Target, a cytotoxin from Thermodesulfobacteriota (possibly a single domain): MKHRFTRRFEKAYARLPEDVKGLFDKKLNQFLQNPWYPSFRTKRIRSTGNVWEARLTKKYRFTFEINQDVIIFRNIGSHDIIDGEKD

Starting binder, an antibody Fv: VH: EVQLVESGGGLVQPGGSLRLSCAASGFTISSYAIHWVRQSPGKGLEWVARIKSNSGDTRYADSVKGRFTISADTSKNTAYLQMNSLRAEDTAIYYCSRSRRLLPRVIFYWGQGTLVTVSS VL: DIQMTQSPILLSASVGDRVTITCRASQDIDYRLAWYQQRTNGSPRLLIYSADNLQSGVPSRFSGSRSGTDFTLTISSLQPEDEADYYCQQAYDELLTFGAGTKVEIK

The predicted pose of the binder on its target:
């Protein structure tokens, strides 16, 4: 799928540990080919219209939305970022 | 742990050819864009070429189009720059470099460089 | 081609000084600007990307900012190891272009 990184995502990515950045880089192609692959545990954030969360590690998550077959990456970090997507 | 090691530089006459190699370790080159950037006293840092090994997509600076060819051998985890019809203005240190997936036009890793001297 | 105009060409400063280097893009490049440091006999090293994101392992005395097409690298308190050449690079277009460089000297 086509994709875009928001500035919010880029800033959050910059704060990640280097090993977590590397893991995201490695998994990006798999995610773009199939966002629903079981290990990502992708699910909609209920209080949002079109925002999804996916798992990178036990501790780290990222959020995205899908608009006309374009994945828009919104945020990445600890699971606390999920609360930031509500409202 | 990420390393890029260039080799193949040397002295060559105008009109000659040279092939540079970039041996990568600590990552798989098929997953990243690889750039060549050169540096000379007169022109500073100048981007030369880029390859995306997974698609074979390449791009070149206008100054080298038709003379230079960037390629990769994923089985050897190595990128190459074939330089033909060399000119004095191609004299430079050539750096192999890597971006990140998020930022393919930002250079996160640089090799040590290899010197190419084009002189009669 | 996007031209990157960097100033000053040469900057002399004392340890502890606040140092500011500027880079102007010939067109709007959004926040797509990177800064590199190159010490004598070394390779370039990424300092800042996306105008103001500090690369891992770079000291916090380095910072970047943007105002329109003008970009600034700031060293808040110059250290001896900061003596180097500094380059900006636009990351907006696929044809990457660099500024001409700024040499920072310790006097």

The site was largely helical. The target's Phe5, Phe9 and Tyr13 formed a hydrophobic patch beneath CDR-H3, which also reached Glu18, Lys21, Asp25 and Asn29, while VL faced Arg7, Glu10, Lys11 and Ala14. Binder residues are marked VH or VL and numbered sequentially along each chain; unmarked residues belong to the target. All structures and outcomes here were computed, and no affinity was measured. Each trial was compared with the parent, the best design up to that point.

The first trial combined VH Leu102Gly, VL Asp52Glu and VL Ser56Thr. The leucine had rested on the hydrophobic patch and Glu10, the aspartate had paired with Arg7 and Lys11, and the serine had hydrogen-bonded to Glu18 and Lys21. These changes were predicted to disfavor binding strongly, and no reliable pose emerged. Glycine probably left the patch uncovered, although the blame could not be apportioned.

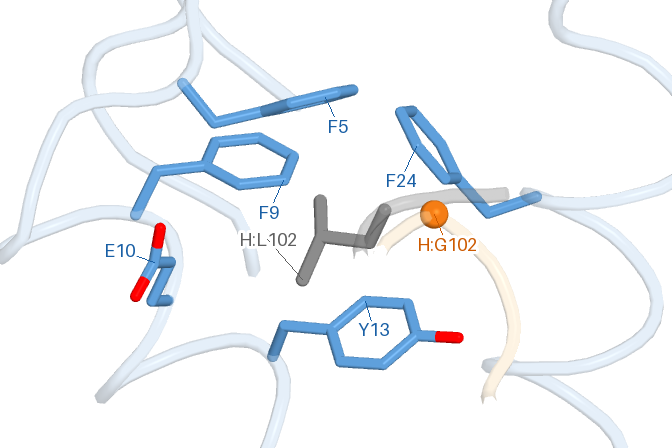
VH Leu102Gly, overlaid on the parent's pose near Phe5, Phe9 and Tyr13, with the old side chain gray, the new residue orange and target residues blue. Throughout, dashed lines are the polar contacts of just the one model drawn; only those that persist from model to model count as bonds in the text.

The second trial made VH Leu102Ile on the patch, VH Leu103Arg where the leucine had grazed Glu10, and VL Asp52Ile opposite Arg7 and Lys11. The model expected binding to fall steeply and could not place the binder with confidence. Removing the aspartate's salt bridges was one plausible cause among several.

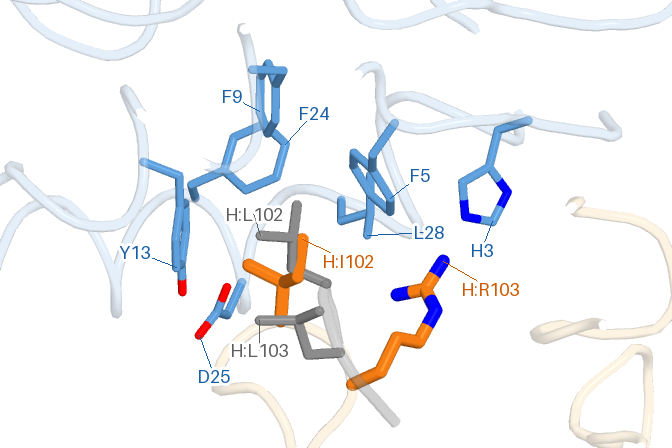
VH Leu102Ile and VH Leu103Arg near Phe5, Phe9, Tyr13 and Phe24.

Next came VH Arg101Ser and VH Leu102Val. The arginine had lain against Asp25 and Leu28 and hydrogen-bonded to Asn29, beside the leucine on the patch. After these changes the binder showed a predicted gain in affinity, and it became the parent. VH Ser101 hydrogen-bonded to Asp25, and VH Val102 kept the leucine's contacts while adding Phe24. Hydrogen bonds also formed from VH Tyr32 to Asp25, VH Asn54 to Asn29 and VL Tyr31 to Glu10, though VL Ser56 lost its own. The smaller pair may have let the loop sit closer.

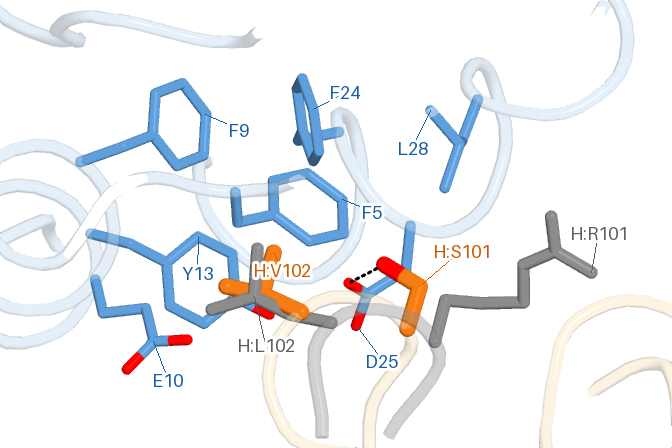
VH Arg101Ser and VH Leu102Val with Phe9, Tyr13, Phe24 and Asp25.

The fourth trial joined VH Arg100Asn with VL Arg32Asn. The VH arginine had bridged Glu18 and Asp25, lain along Tyr13 and Lys21, and hydrogen-bonded to Tyr13; the VL arginine had paired with Glu10. With both asparagines installed, the design was computed to be an inferior binder. VH Asn100 only brushed Tyr13 and Asp25, and VL Asn32 had no lasting partner. Short, neutral side chains apparently could not replace the salt bridges.

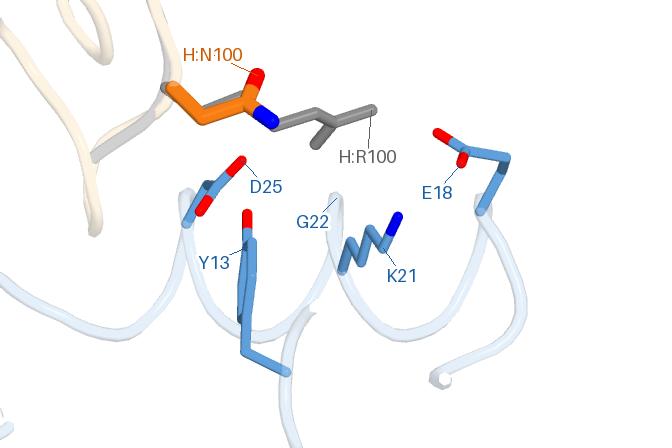
VH Arg100Asn with Tyr13, Glu18, Lys21 and Asp25.

VH Tyr32Pro, VH Leu103Val and VL Tyr31Asp followed. The VH tyrosine had bonded to Asp25, the leucine now packed against Glu10, and the VL tyrosine had covered Arg7 and bonded to Glu10. The combination was predicted to disfavor binding. Proline lost touch with the target and valine scarcely reached Glu10, losses that seemingly outweighed a new salt bridge from VL Asp31 to Arg7.

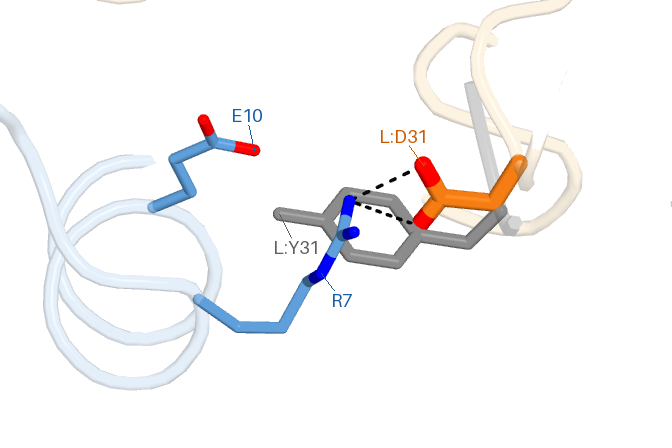
VL Tyr31Asp with Arg7 and Glu10.

In the sixth trial, VH Ser101Thr altered the serine bonded to Asp25, and VL Arg32Thr removed the arginine paired with Glu10. The model expected binding to drop sharply, and it offered no dependable pose. Crowding by threonine's extra methyl group, the missing salt bridge, or both could have been responsible.

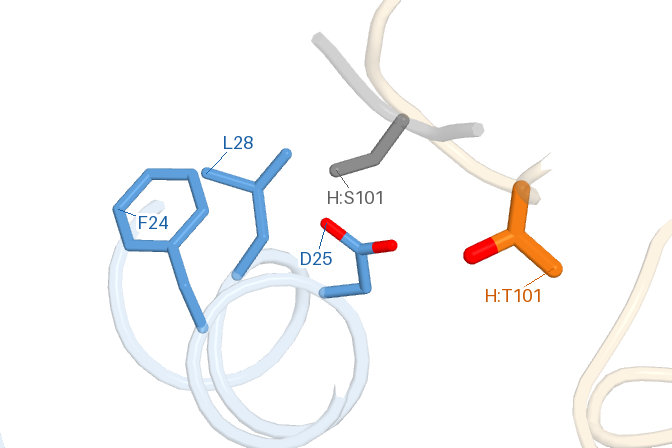
VH Ser101Thr with Phe24, Asp25 and Leu28.

VH Ser101His and VH Val102Met then replaced the residues on Asp25 and the hydrophobic patch. The result was a large predicted loss in affinity relative to the parent. Histidine leaned on Leu28 instead of bonding to Asp25, methionine missed Phe24, and VH Tyr32 also lost its bond to Asp25. The added bulk probably held the loop away from the helix.

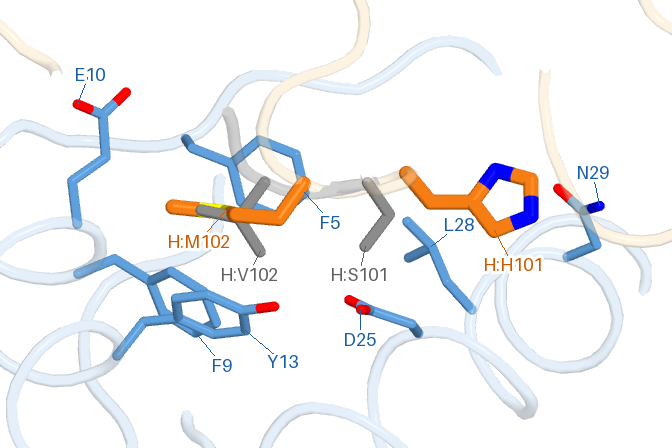
VH Ser101His and VH Val102Met with Phe9, Tyr13, Asp25 and Leu28.

The eighth trial made VL Tyr31Asp alone, replacing the ring that lay on Arg7 and bonded to Glu10. With it installed, the design was modelled as a poorer binder. The aspartate again paired with Arg7, but in this parent an exposed salt bridge appeared to be worth less than the tyrosine's packing and hydrogen bond.

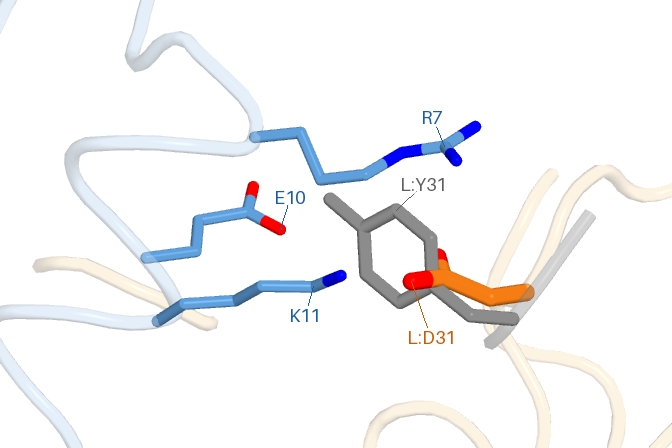
VL Tyr31Asp with Arg7, Glu10 and Lys11.

The ninth trial combined VL Tyr31Asp with VH Leu103Phe and VL Arg32Tyr. All of the old residues had touched Glu10, by hydrogen bond, packing and salt bridge respectively, and the tyrosine had also covered Arg7. Together the changes were predicted to favor binding, and all passed into the new parent. VH Phe103 packed against Tyr13 as well as Glu10, VL Tyr32 hydrogen-bonded to Glu10, and VL Asp31 paired with Arg7. The like-charged VL Arg66 no longer sat close to Arg7. Since the aspartate alone had been unfavorable, the gain probably depended on one or both new rings.

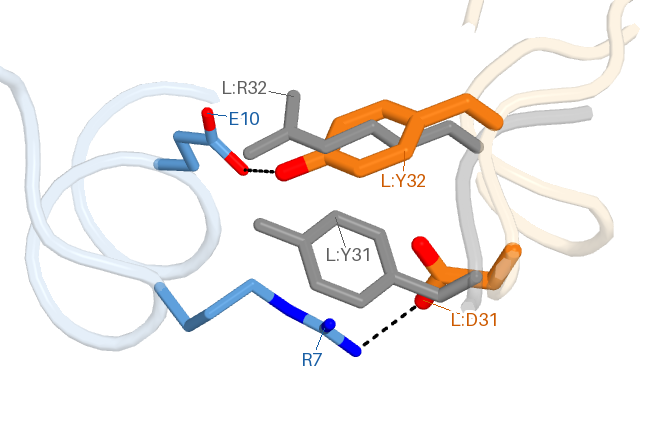
VL Tyr31Asp and VL Arg32Tyr with Arg7 and Glu10.

VH Arg100Tyr next exchanged the arginine spanning Glu18 and Asp25 for an aromatic residue. The model expected binding to fall a long way. Tyrosine still lay along Tyr13 and Lys21 and hydrogen-bonded to Glu18, but the salt bridges were gone, and VL Tyr32 lost its bond to Glu10. Packing evidently could not substitute for a positive charge between these carboxylates.

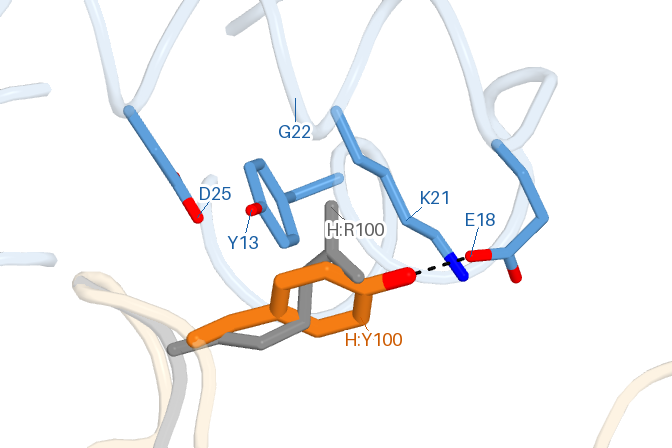
VH Arg100Tyr with Tyr13, Glu18, Lys21 and Asp25.

VH Ser30Thr changed a CDR-H1 residue whose backbone hydrogen-bonded to Asn29. Afterward the binder showed roughly the parent's predicted affinity, and the serine was kept. Threonine made the same bond, as might be anticipated when the main chain does the work.

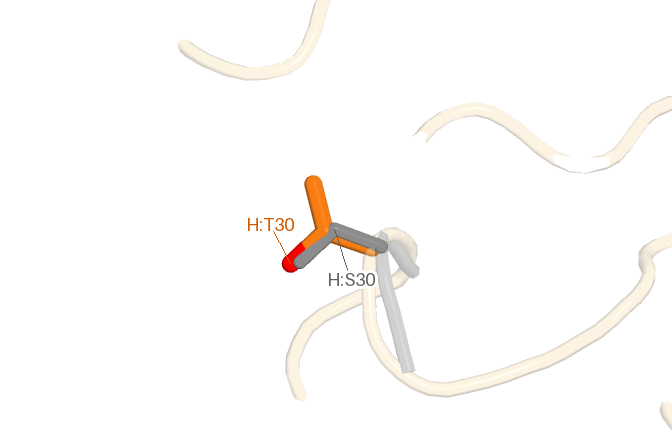
VH Ser30Thr, with no target residue near enough to be drawn.

The twelfth trial brought together VH Tyr32Phe, VH Arg100Lys and VL Tyr49Arg. The old residues had, in that order, bonded to Asp25, bridged Glu18 and Asp25, and packed on Ala14 from the framework. With these installed, the design was computed to be a much inferior binder. None of the new side chains held a steady contact, and the pose shifted, bringing CDR-H2 against Lys2. Keeping a positive charge at VH 100 did not preserve the interface, though lysine's own effect could not be separated.

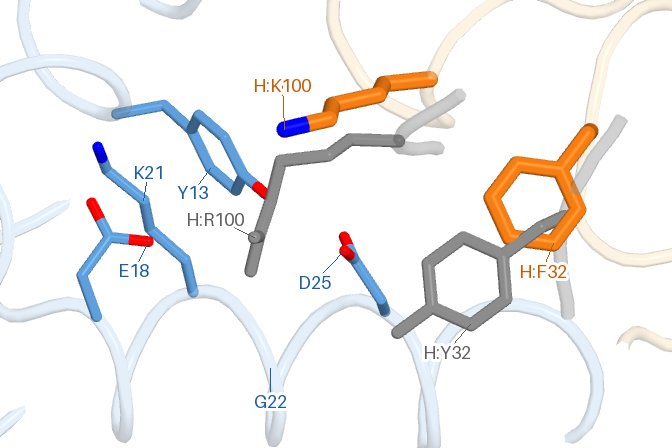
VH Tyr32Phe and VH Arg100Lys with Tyr13, Glu18, Lys21 and Asp25.

VH Val102Tyr replaced only the valine nestled among Phe5, Phe9, Glu10, Tyr13 and Phe24. This change in the middle of the binding region was predicted to disfavor binding heavily. No trustworthy pose was found, most likely because the hollow was too small for a phenol ring.

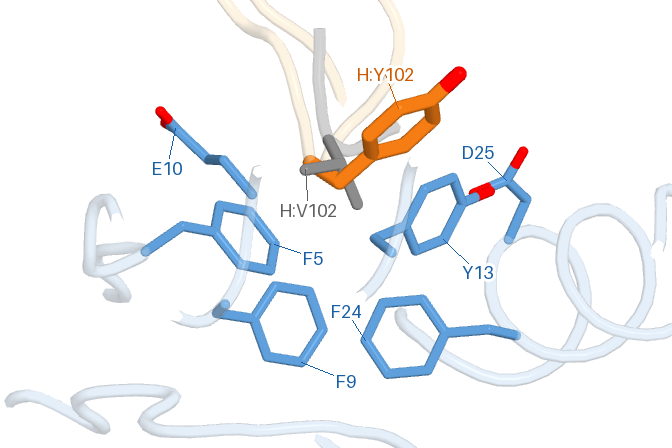
VH Val102Tyr with Phe5, Phe9, Tyr13 and Phe24.

For VH Phe103Leu, which returned the residue on Glu10 and Tyr13 to its starting identity, the model expected a steep decline in binding. Leucine touched only Tyr13, VH Arg100 slipped off that ring, and VL Asp31 parted from Arg7. New salt bridges to Glu10 and Lys11 did not compensate. In this parent, the broad phenyl ring seemed to brace the surrounding contacts.

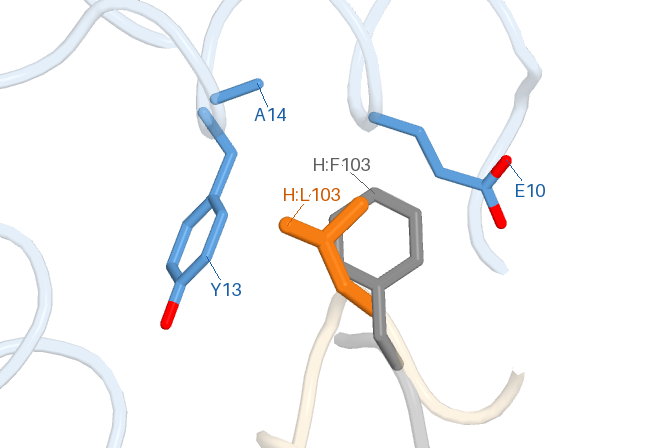
VH Phe103Leu with Glu10, Tyr13 and Ala14.

The fifteenth trial paired VH Ser101Ile, at the hydrogen bond to Asp25, with VH Phe103Arg, on Glu10 and Tyr13. After these changes the binder showed a severe loss in computed affinity. Isoleucine merely grazed Leu28, while arginine formed a salt bridge with Glu10 but left Tyr13. VL Asp31 switched from Arg7 to Lys11. The new charge pairs apparently could not repay the loss of both hydroxyl and ring.

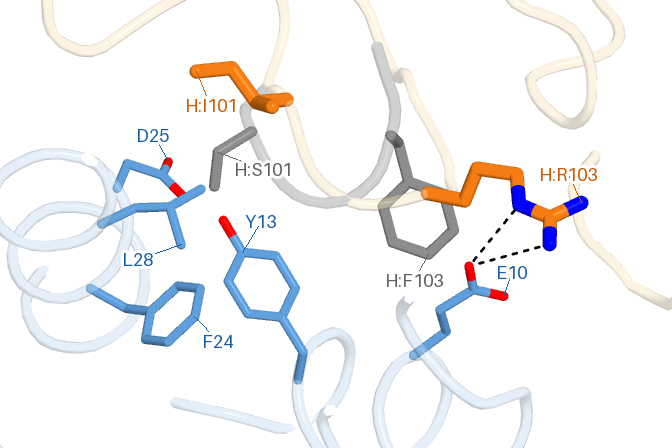
VH Ser101Ile and VH Phe103Arg with Glu10, Tyr13, Asp25 and Leu28.

VH Tyr32Phe and VH Val102Ala then trimmed the tyrosine bonded to Asp25 and the valine in the hollow. With both installed, the design was predicted to be a far weaker binder. Phenylalanine, lacking the hydroxyl, hardly met Asp25, and alanine reached only Phe5 and Tyr13. A lost hydrogen bond and an underfilled hollow may each have contributed.

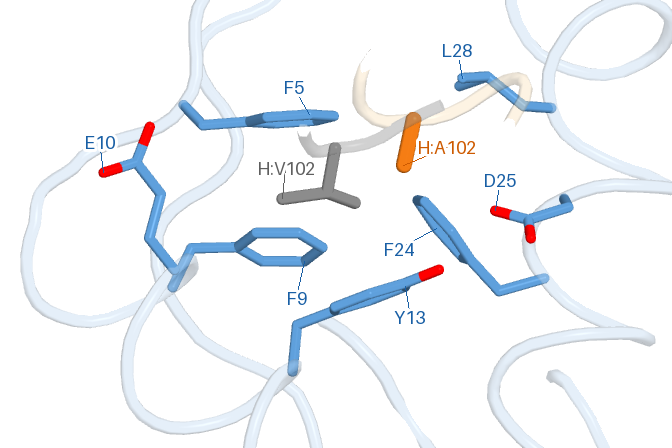
VH Val102Ala with Phe5, Phe9, Tyr13 and Phe24.

VH Ile107Leu altered a CDR-H3 residue that had no persistent contact with the target. The change was predicted to favor binding and was carried into the parent. Leucine made no steady contact either, so the contacts did not explain the gain; an effect on loop shape was one possibility.

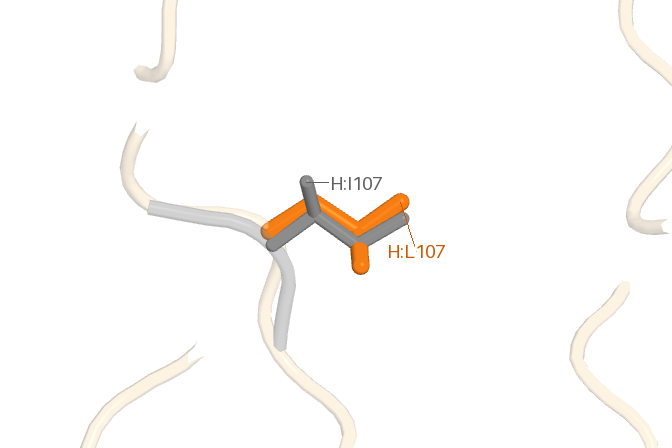
VH Ile107Leu, with no target residue near enough to be drawn.

The eighteenth trial made VL Asp30His and VL Tyr32Asp. The aspartate had paired with Arg7, and the tyrosine had packed against and bonded to Glu10. The model expected binding to hold about level, and the parent was retained. Histidine only skimmed Arg7, but VL Asp32 took over the salt bridge, and VL Asp52 paired with Lys11. These gains may have offset the lost contacts and the placement of a negative charge near Glu10.

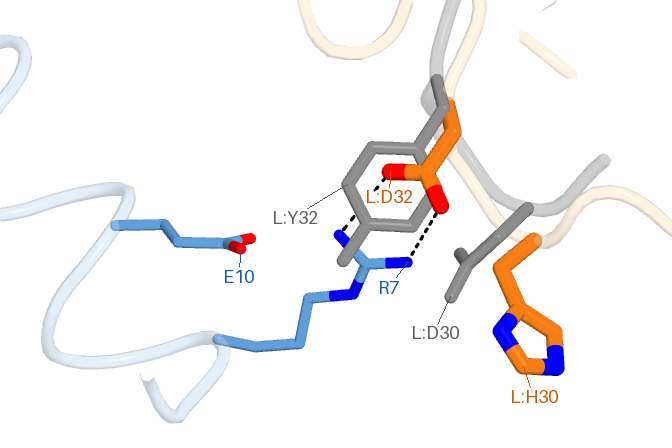
VL Asp30His and VL Tyr32Asp with Arg7 and Glu10.

The best design came from the seventeenth trial. It carried VH Arg101Ser, Leu102Val, Leu103Phe and Ile107Leu, together with VL Tyr31Asp and Arg32Tyr. Its interface was modelled with confidence, and it was predicted to bind far better than the starting Fv.

Its sequence was: VH: EVQLVESGGGLVQPGGSLRLSCAASGFTISSYAIHWVRQSPGKGLEWVARIKSNSGDTRYADSVKGRFTISADTSKNTAYLQMNSLRAEDTAIYYCSRSRSVFPRVLFYWGQGTLVTVSS VL: DIQMTQSPILLSASVGDRVTITCRASQDIDDYLAWYQQRTNGSPRLLIYSADNLQSGVPSRFSGSRSGTDFTLTISSLQPEDEADYYCQQAYDELLTFGAGTKVEIK

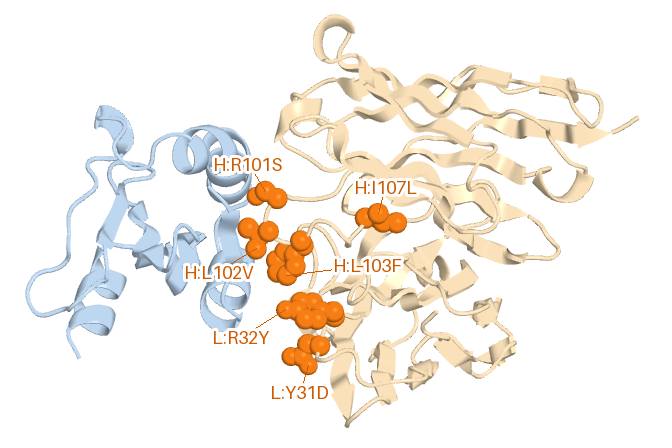
The final complex, with the target pale blue, the binder pale orange and the side chains that differ from the start shown as orange spheres.

The predictions favored an interface carried by VH 100 to 103: an arginine spanning Glu18 and Asp25, a small serine bonded to Asp25, a valine fitted among Phe5, Phe9, Tyr13 and Phe24, and a phenylalanine against Glu10 and Tyr13. VH Tyr32 supported this core with a hydroxyl for Asp25, and leucine was preferred at VH 107 for reasons that remained unclear. CDR-L1 was more accommodating, with aspartates facing Arg7 and a tyrosine on Glu10 in the best design, and a rearranged version faring about as well. The predictions argued against neutral residues at VH 100, an oversized ring at VH 102 and loss of the ring at VH 103. With less certainty, because other changes accompanied them, they also argued against bulk at VH 101, glycine or alanine at VH 102, and removal of the VH Tyr32 hydroxyl. A new salt bridge was not in itself a reason to give up close packing.